Target, Endonuclease V from Lachnospiraceae: MVVVIDADYNEETRQGHVAGIVAKDILAEKEEYIVTSIVSNIGDYIPGQFYKRELQSVESIISKMDKKDIEMIVIDGYADSGTKEHALGTFVYEEYNIPVIGIGKNKYDRCILENLEVYRGESNKPLYVTSKGIDNEKAKELVKHMAGDFRLPYFVKYADNRARDWNC

Starting minibinder: LLEKILATLKMALDDDYDEAYKKFDVYFRIFLKKNPEVLASGISEAEVRRQFMEAMEAYIEKEKRRQAEKARQ

Predicted complex (target, then binder):
């Protein structure tokens, strides 16, 4: 199974609503099921630990799944920046032995990695693909061919839309 | 009709709203391709296009307000 994860955060309540879209493979057109989680006491932004709430979100979804069934994790944003301080994909990969693909909507100026751009859906604005535990050229190819007619893959938008709906 | 328009906008739109307006005709063409029954109902393409633009503007304004509200948290 592959899980595509996104979260919506409420800074006032310090909660996150996390959605995981679970599919048989990354190129599937339909999900098998959806996992959601409410995470309380989400971490604040901490210099040198830019991923604390993102890590909490990923862990909350994994904890509701059989870890042996998870072959790949896809996240919104960068999985790696080439620096020691931006290591979400490394943490997840080393902890769970699961490959991670990150899909960034905007260029992260502090990222030192190159050749991240993927164009989709007749858009002139690229996505920025990073990875851990999988060759990045392979990750870029997978993201390019993910289902959907627009710049962002269908599962990425589905996860975002589902996370924003706190009433589910 | 509006429900089908919103389903497309939910998938097409991201945080770059200036890009969305530049790509309006692309999004509208994809909408028509995925919903061929819309024009078969007798509504003109021009009227469908007008409703699509109006819905997109409203969607973007709603998202801008949501983002502004979150920034005050």
């Amino acid at each position: 199974m592959v899980v595509v994860i996104d979260a919506d955060y409420n800074e006032e309540t310090r909660q996150g609503h996390v959605a995981g879209i679970v599919a048989k493979d990354i190129l599937a057109e339909k999900e098998e099921y959806i996992v959601t989680s409410i995470v309380s006491n989400i971490g604040d932004y901490i210099p040198g630990q830019f991923y604390k709430r993102e890590l909490q979100s990923v862990e909350s979804i994994i904890s509701k799944m059989d870890k042996k069934d998870i072959e790949m994790i896809v996240i919104d944003g960068y999985a790696d920046s080439g620096t020691k301080e931006h290591a979400l994909g490394t943490f997840v990969y080393e902890e769970y032995n699961i490959p991670v693909i990150g899909i960034g909507k905007n260029k992260y100026d502090r990222c030192i990695l190159e050749n991240l751009e993927v164009y989709r859906g007749e858009s002139n604005k690229p996505l920025y693909v990073t990875s851990k535990g999988i060759d990045n050229e392979k990750a870029k190819e997978l993201v390019k061919h993910m289902a959907g007619d627009f710049r962002l893959p269908y599962f990425v938008k589905y996860a975002d839309n589902r996370a924003r709906d706190w009433n589910c | 009709l509006l429900e089908k328009i919103l389903a497309t906008l939910k998938m097409a739109l991201d945080d770059d709203y200036d890009e969305a307006y530049k790509k309006f005709d692309v999004y509208f063409r994809i909408f028509l391709k995925k919903n061929p029954e819309v024009l078969a109902s007798g509504i003109s393409e021009a009227e469908v296009r007008r409703q699509f633009m109006e819905a997109m503007e409203a969607y973007i304004e709603k998202e801008k307000r949501r983002q502004a509200e979150k920034a005050r948290q």

The structures and binding effects described here, however plausible, are computed predictions and have not been measured.

## Mutant 1

Does D16->H + E19->Q impair binding to the target?

Prediction: Yes, binding is impaired relative to the parent, the best design so far. The binder's loop residue D16 grazes target K125, and its E19, in helix 2, grazes target S123, N124 and K125. Removing two negative charges near a lysine may cost attraction, but the mutant has no reliable docked structure to confirm this.

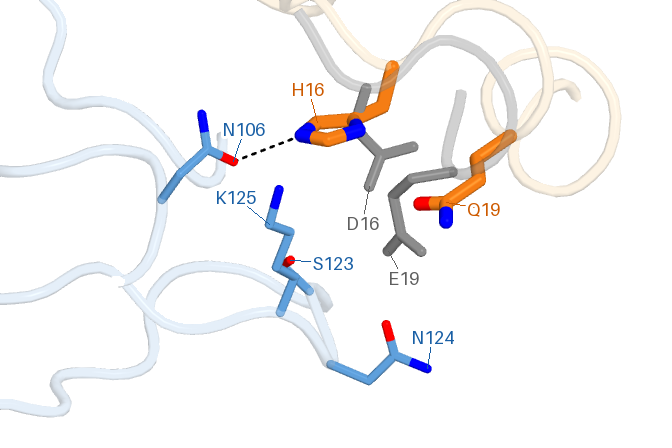
D16->H + E19->Q near target N106, S123, N124 and K125, with old side chains gray, new ones orange and target residues blue. In every panel, a dashed line is a polar contact in that particular model; the description keeps to bonds found in a majority of the models.

## Mutant 2

True or false: L13->A + E19->H would outperform the parent.

Prediction: False, it would underperform by a wide margin. The binder's loop residue L13 hydrogen-bonds to target K157 through its backbone, which alanine could also do in principle, while histidine removes the charge of E19 near target K125. The mutant cannot be placed with confidence, so the cause stays open.

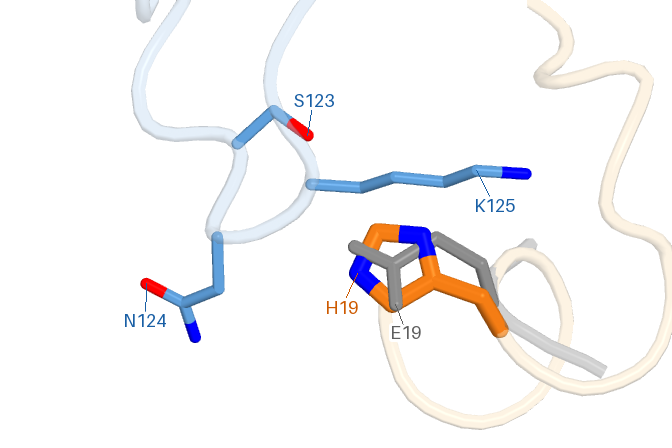
E19->H beside target S123, N124 and K125, with the mutant laid onto the parent's pose.

## Mutant 3

Would E63->K make a stronger or a weaker candidate?

Prediction: Weaker, it seems. In the parent, E63 of helix 4 forms a salt bridge with target R164. Lysine would probably turn that attraction into repulsion, although the mutant's placement is too uncertain to show it.

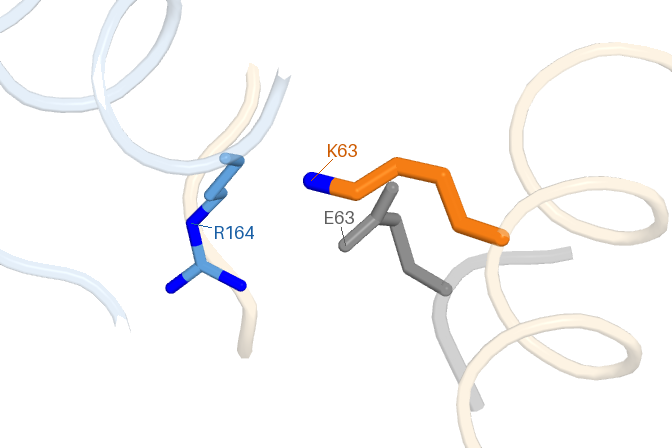
E63->K with target R164.

## Mutant 4

Is it true that A12->V + E19->S would leave binding unaffected?

Prediction: No, binding would drop sharply. The binder's A12, in helix 1, rests against target F150, where a branched valine may not fit. Serine also shortens and neutralises binder position 19. Either could matter, and no dependable model of the complex emerges.

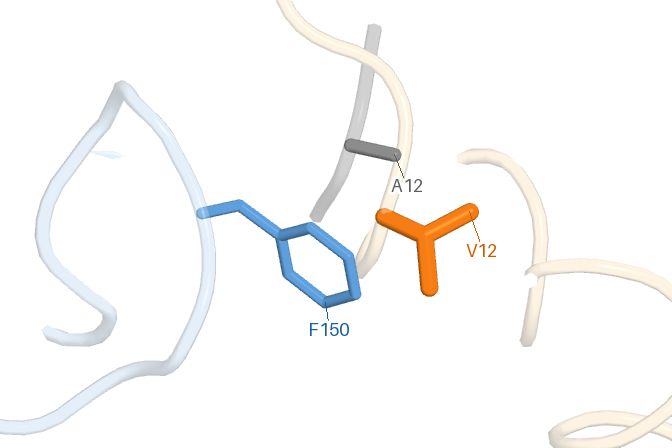
A12->V with target F150.

## Mutant 5

Characterise the effect of R66->Y on binding.

Prediction: Favourable: binding improves. The binder's R66, in helix 4, forms a salt bridge with target D8 but also lies against the like-charged target R164. Tyrosine keeps both partners, hydrogen-bonding to D8 and packing against R164, so the gain plausibly comes from relieving repulsion. This mutant becomes the parent.

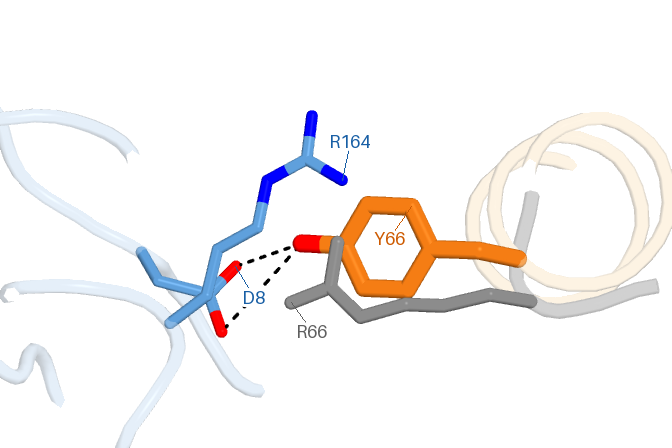
R66->Y with target D8 and R164.

## Mutant 6

Does E63->F represent an improvement in binding?

Prediction: No, a regression. Phenylalanine lies against target R164, but the salt bridge made by binder E63 is gone. Since lysine also fares worse here, the negative charge appears to be what counts. The parent keeps E63.

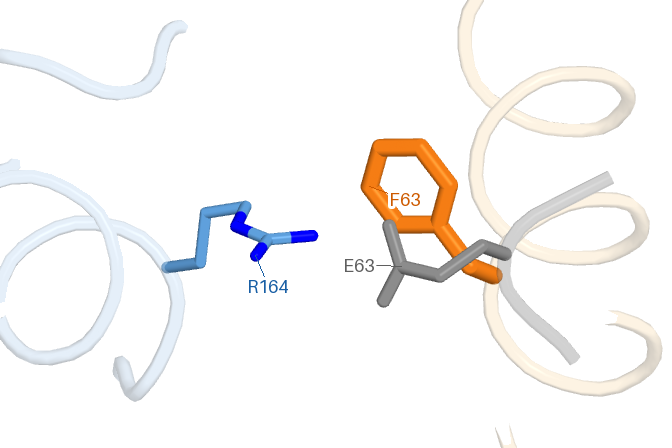
E63->F with target R164.

## Mutant 7

Does E3->D impair binding?

Prediction: No; binding is left essentially intact. Neither acid makes a lasting contact with the target from this position early in binder helix 1, and the charge is conserved. With nothing gained, the substitution is not carried forward.

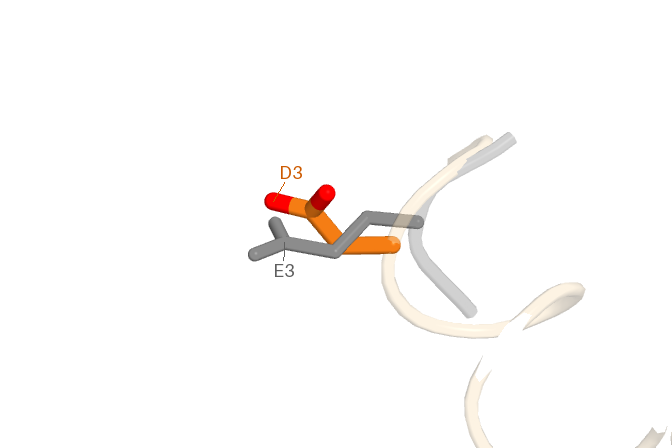
E3->D, with no target residue close enough to be drawn.

## Mutant 8

True or false: K23->Y + V26->D would outperform the parent.

Prediction: False, it would underperform. From binder helix 2, K23 hydrogen-bonds to the backbone of target E122, and V26 sits against that residue. Tyrosine gives up the bond and only brushes target E122, S123 and N124, while aspartate brings a like charge close to E122. Binder Q73 also loses its backbone partner, target E11. Together these losses seem to outweigh new contacts from binder D14 to target L152 and binder D16 to target K125.

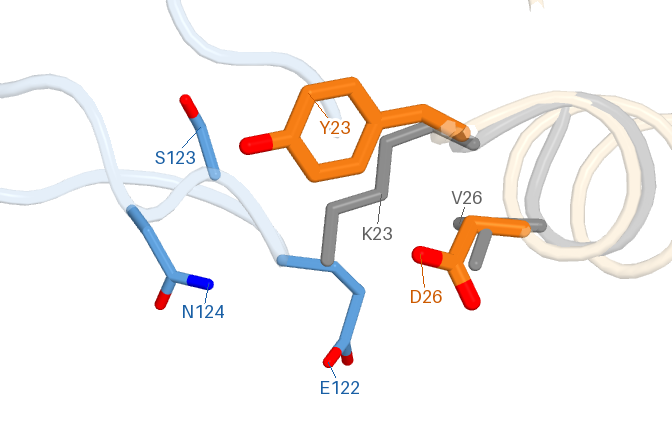
K23->Y + V26->D with target E122, S123 and N124.

## Mutant 9

Would T8->N + V26->T make a stronger or a weaker candidate?

Prediction: Much weaker, it seems. The binder's T8, in helix 1, skims target F150, whereas asparagine makes no steady contact. Threonine at binder position 26 loosens the packing against target E122. Binder M11 leaves target F150 and picks up Y158, while binder K10 and D14 gain contacts with target N161 and L152. Helix 1 may have shifted unfavourably, but the two substitutions cannot be separated here.

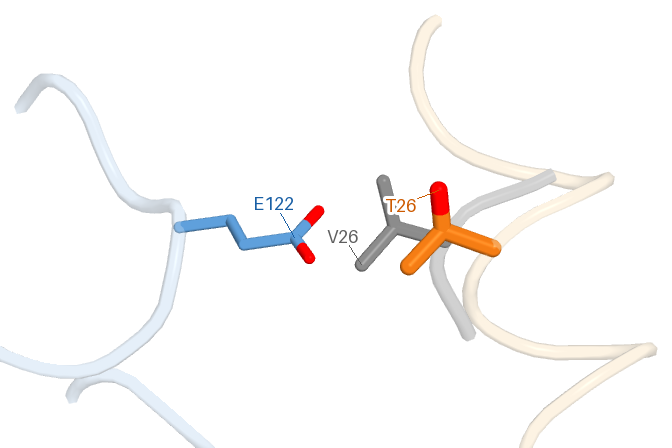
V26->T with target E122.

## Mutant 10

Is it true that K23->L + V26->T would leave binding unaffected?

Prediction: No, binding would rise substantially. Leucine trades the binder's hydrogen bond to the backbone of target E122 for packing against E122 and S123. Threonine, similar in shape to valine, stays against E122 and adds a hydrogen bond to it. Nearby, binder D16 gains packing and a salt bridge with target K125, and binder E19 hydrogen-bonds to target S123.

The binder appears to settle more closely onto this target loop. Neither substitution earns the credit alone, and V26->T evidently behaves differently here than alongside T8->N. This mutant becomes the parent, carrying L23, T26 and Y66.

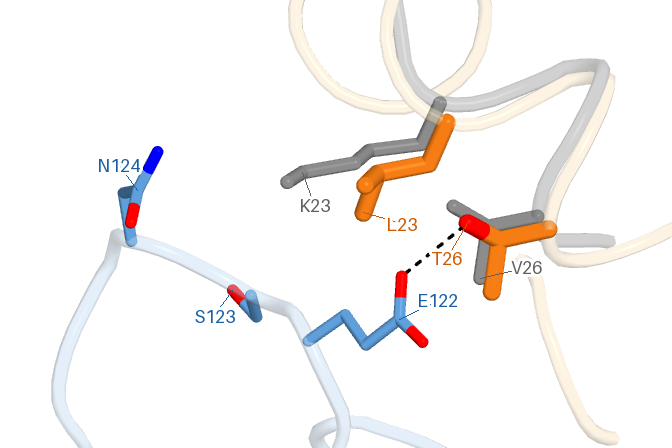
K23->L + V26->T with target E122, S123 and N124.

## Mutant 11

Characterise the effect of T8->N on binding.

Prediction: Unfavourable: binding suffers. Both side chains only graze target F150, so the contacts do not explain the loss. Asparagine is generally a poor helix former and might unsettle binder helix 1. The parent keeps T8.

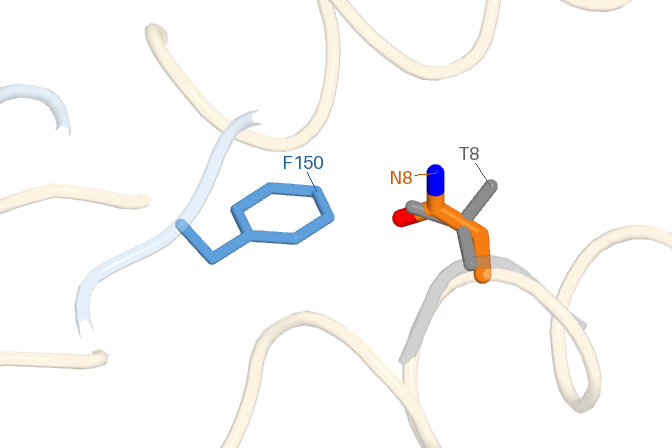
T8->N with target F150.

## Mutant 12

Does L23->R represent an improvement in binding?

Prediction: No, a regression. Arginine hydrogen-bonds to the backbone of target G121 and E122 and still lies against E122, but gives up leucine's packing against S123. Binder E19 loses its hydrogen bonds to target S123 and N124, and binder D16 no longer packs against target K125. A compact nonpolar side chain seems to support these neighbouring contacts better than a long basic one.

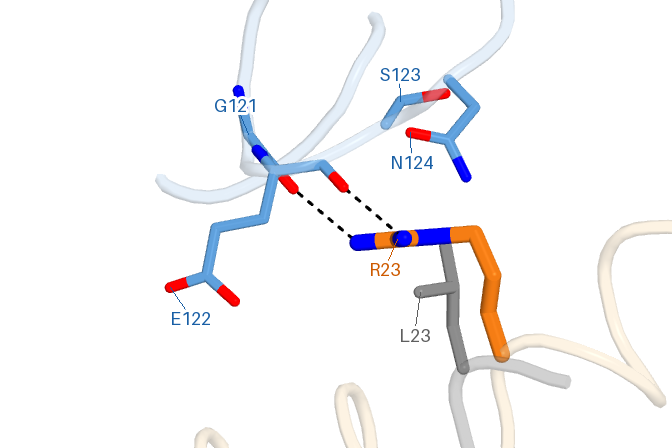
L23->R with target G121, E122, S123 and N124.

## Mutant 13

Does T8->N + M11->Y impair binding?

Prediction: Yes, binding is impaired. The binder's M11, in helix 1, nestles among target F150, Y154, K157 and Y158, and tyrosine reaches all four. Binder position 8 still just skims F150. Because T8->N alone is also unfavourable, the loss cannot be pinned on tyrosine, which does not rescue it either.

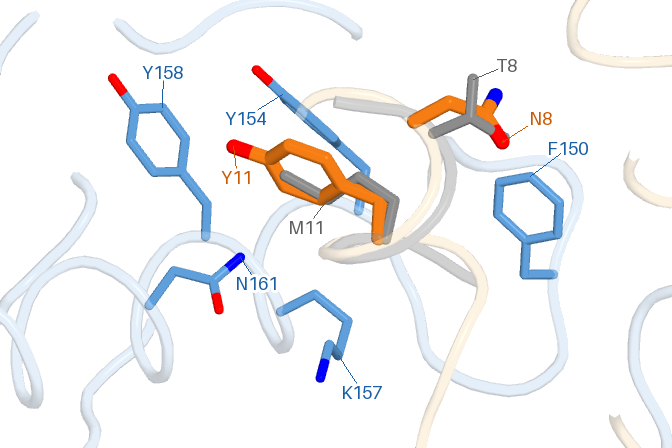
T8->N + M11->Y with target F150, Y154, K157, Y158 and N161.

## Mutant 14

True or false: L13->W would outperform the parent.

Prediction: False, it would underperform. The binder's backbone hydrogen bond to target K157 survives, but the large ring adds no contact. Binder D15 gains a salt bridge with target K105, while binder D16 loses its packing against target K125 and binder E19 its bond to the N124 backbone. Tryptophan may reshape the binder loop at its neighbours' expense.

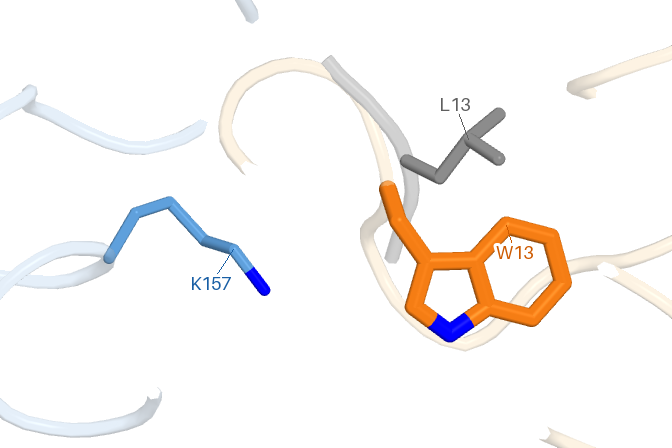
L13->W with target K157.

## Mutant 15

Would M11->H + D15->E make a stronger or a weaker candidate?

Prediction: Neither; it seems equivalent. Histidine reaches the same target residues as methionine: F150, Y154, K157 and Y158. In the binder loop, D15 only grazes target N106, K125 and R151, and glutamate grazes N106 alone. The aromatic patch appears to accept more than one kind of side chain, though offsetting effects are possible. The parent is retained.

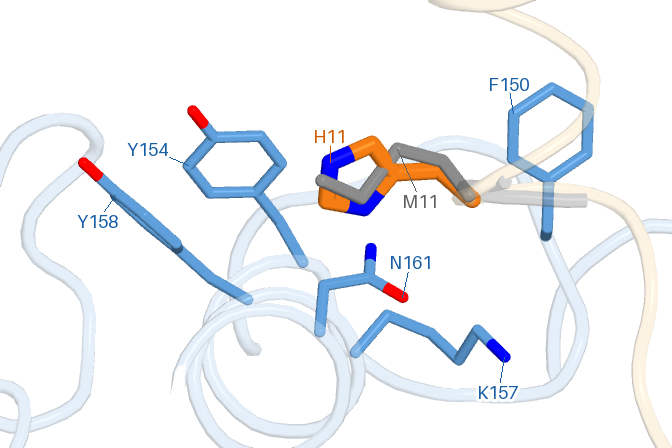
M11->H with target F150, Y154, K157, Y158 and N161.

## Mutant 16

Is it true that E19->D would leave binding unaffected?

Prediction: No, binding would drop. In this parent, E19 hydrogen-bonds to target S123 and to the backbone of N124 and K125, and packs against S123 and K125. Aspartate, one methylene shorter, keeps only the bond to S123. With the charge unchanged, reach is the likely difference.

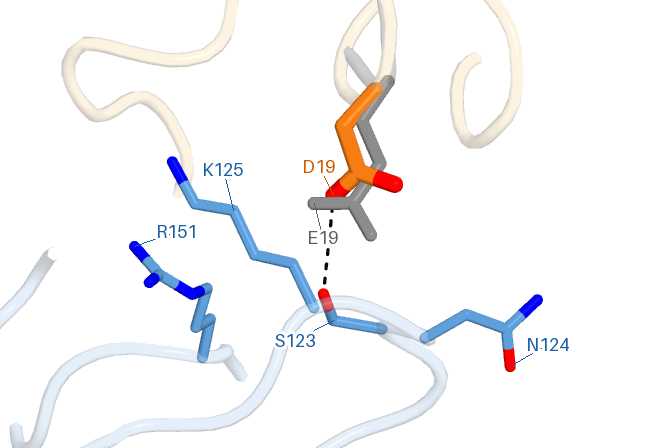
E19->D with target S123, N124, K125 and R151.

## Mutant 17

Characterise the effect of I30->F + Q73->F on binding.

Prediction: Strongly unfavourable: binding suffers greatly. At position 30 in binder helix 2, phenylalanine touches target D149 and F150 just as isoleucine does. At the binder's C-terminus, it still lies against target E11 and E12 but lacks glutamine's hydrogen bond to the E11 backbone. Binder M11 loses target F150 and binder K34 loses its salt bridge with target D149, although binder D15 gains one with target K105. Crowding near F150 and the missing hydrogen bond could both contribute.

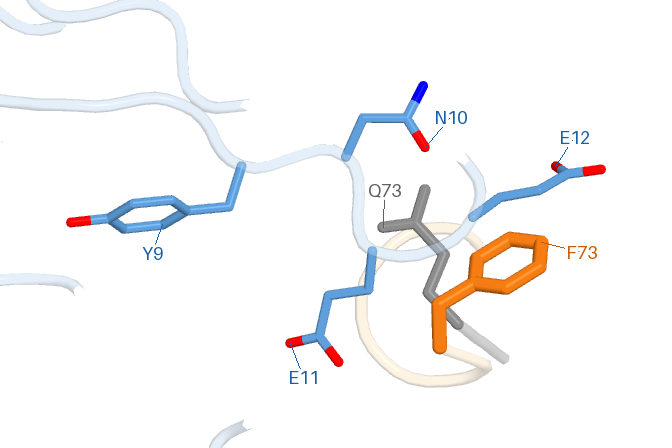
Q73->F with target Y9, N10, E11 and E12.

## What this target wants from a binder

The best design is mutant 10, which carries K23->L + V26->T + R66->Y. It is predicted to bind far better than the starting design, with a confidently modelled interface.

Final sequence: LLEKILATLKMALDDDYDEAYKLFDTYFRIFLKKNPEVLASGISEAEVRRQFMEAMEAYIEKEKRYQAEKARQ

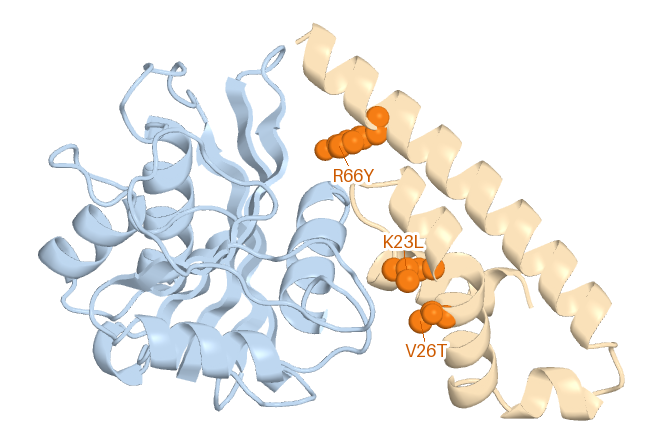
The final complex, with the target pale blue, the binder pale orange and the side chains that differ from the start as orange spheres.

Around target F150, the predictions favour close, largely nonpolar packing from binder M11, A12, Y27 and I30, with M11 also reaching target Y154, K157 and Y158. Salt bridges flank this patch, from binder D14 to target R151 and binder K34 to target D149, and the backbones of binder K10 and L13 hold target K157. Histidine seems tolerable at position 11, whereas mutants with more bulk at 12 or 30 fare poorly, though each also carries a second substitution.

Along the target loop from E122 to K125, the predictions favour leucine at binder position 23 paired with a small hydrogen-bonding threonine at 26, a full-length glutamate at 19, and an acid at 16 facing K125.

Near target R164 and D8, they favour an acid at binder position 63 and a neutral aromatic that can hydrogen-bond at 66. Binder K70 and Q73 complete the interface with polar contacts to target D8, Y9 and E11.

The models argue against like charges beside target R164 or E122, and against losing the acid at binder position 63 or shortening the one at 19. They also disfavour asparagine at binder position 8, tryptophan at 13 and arginine at 23.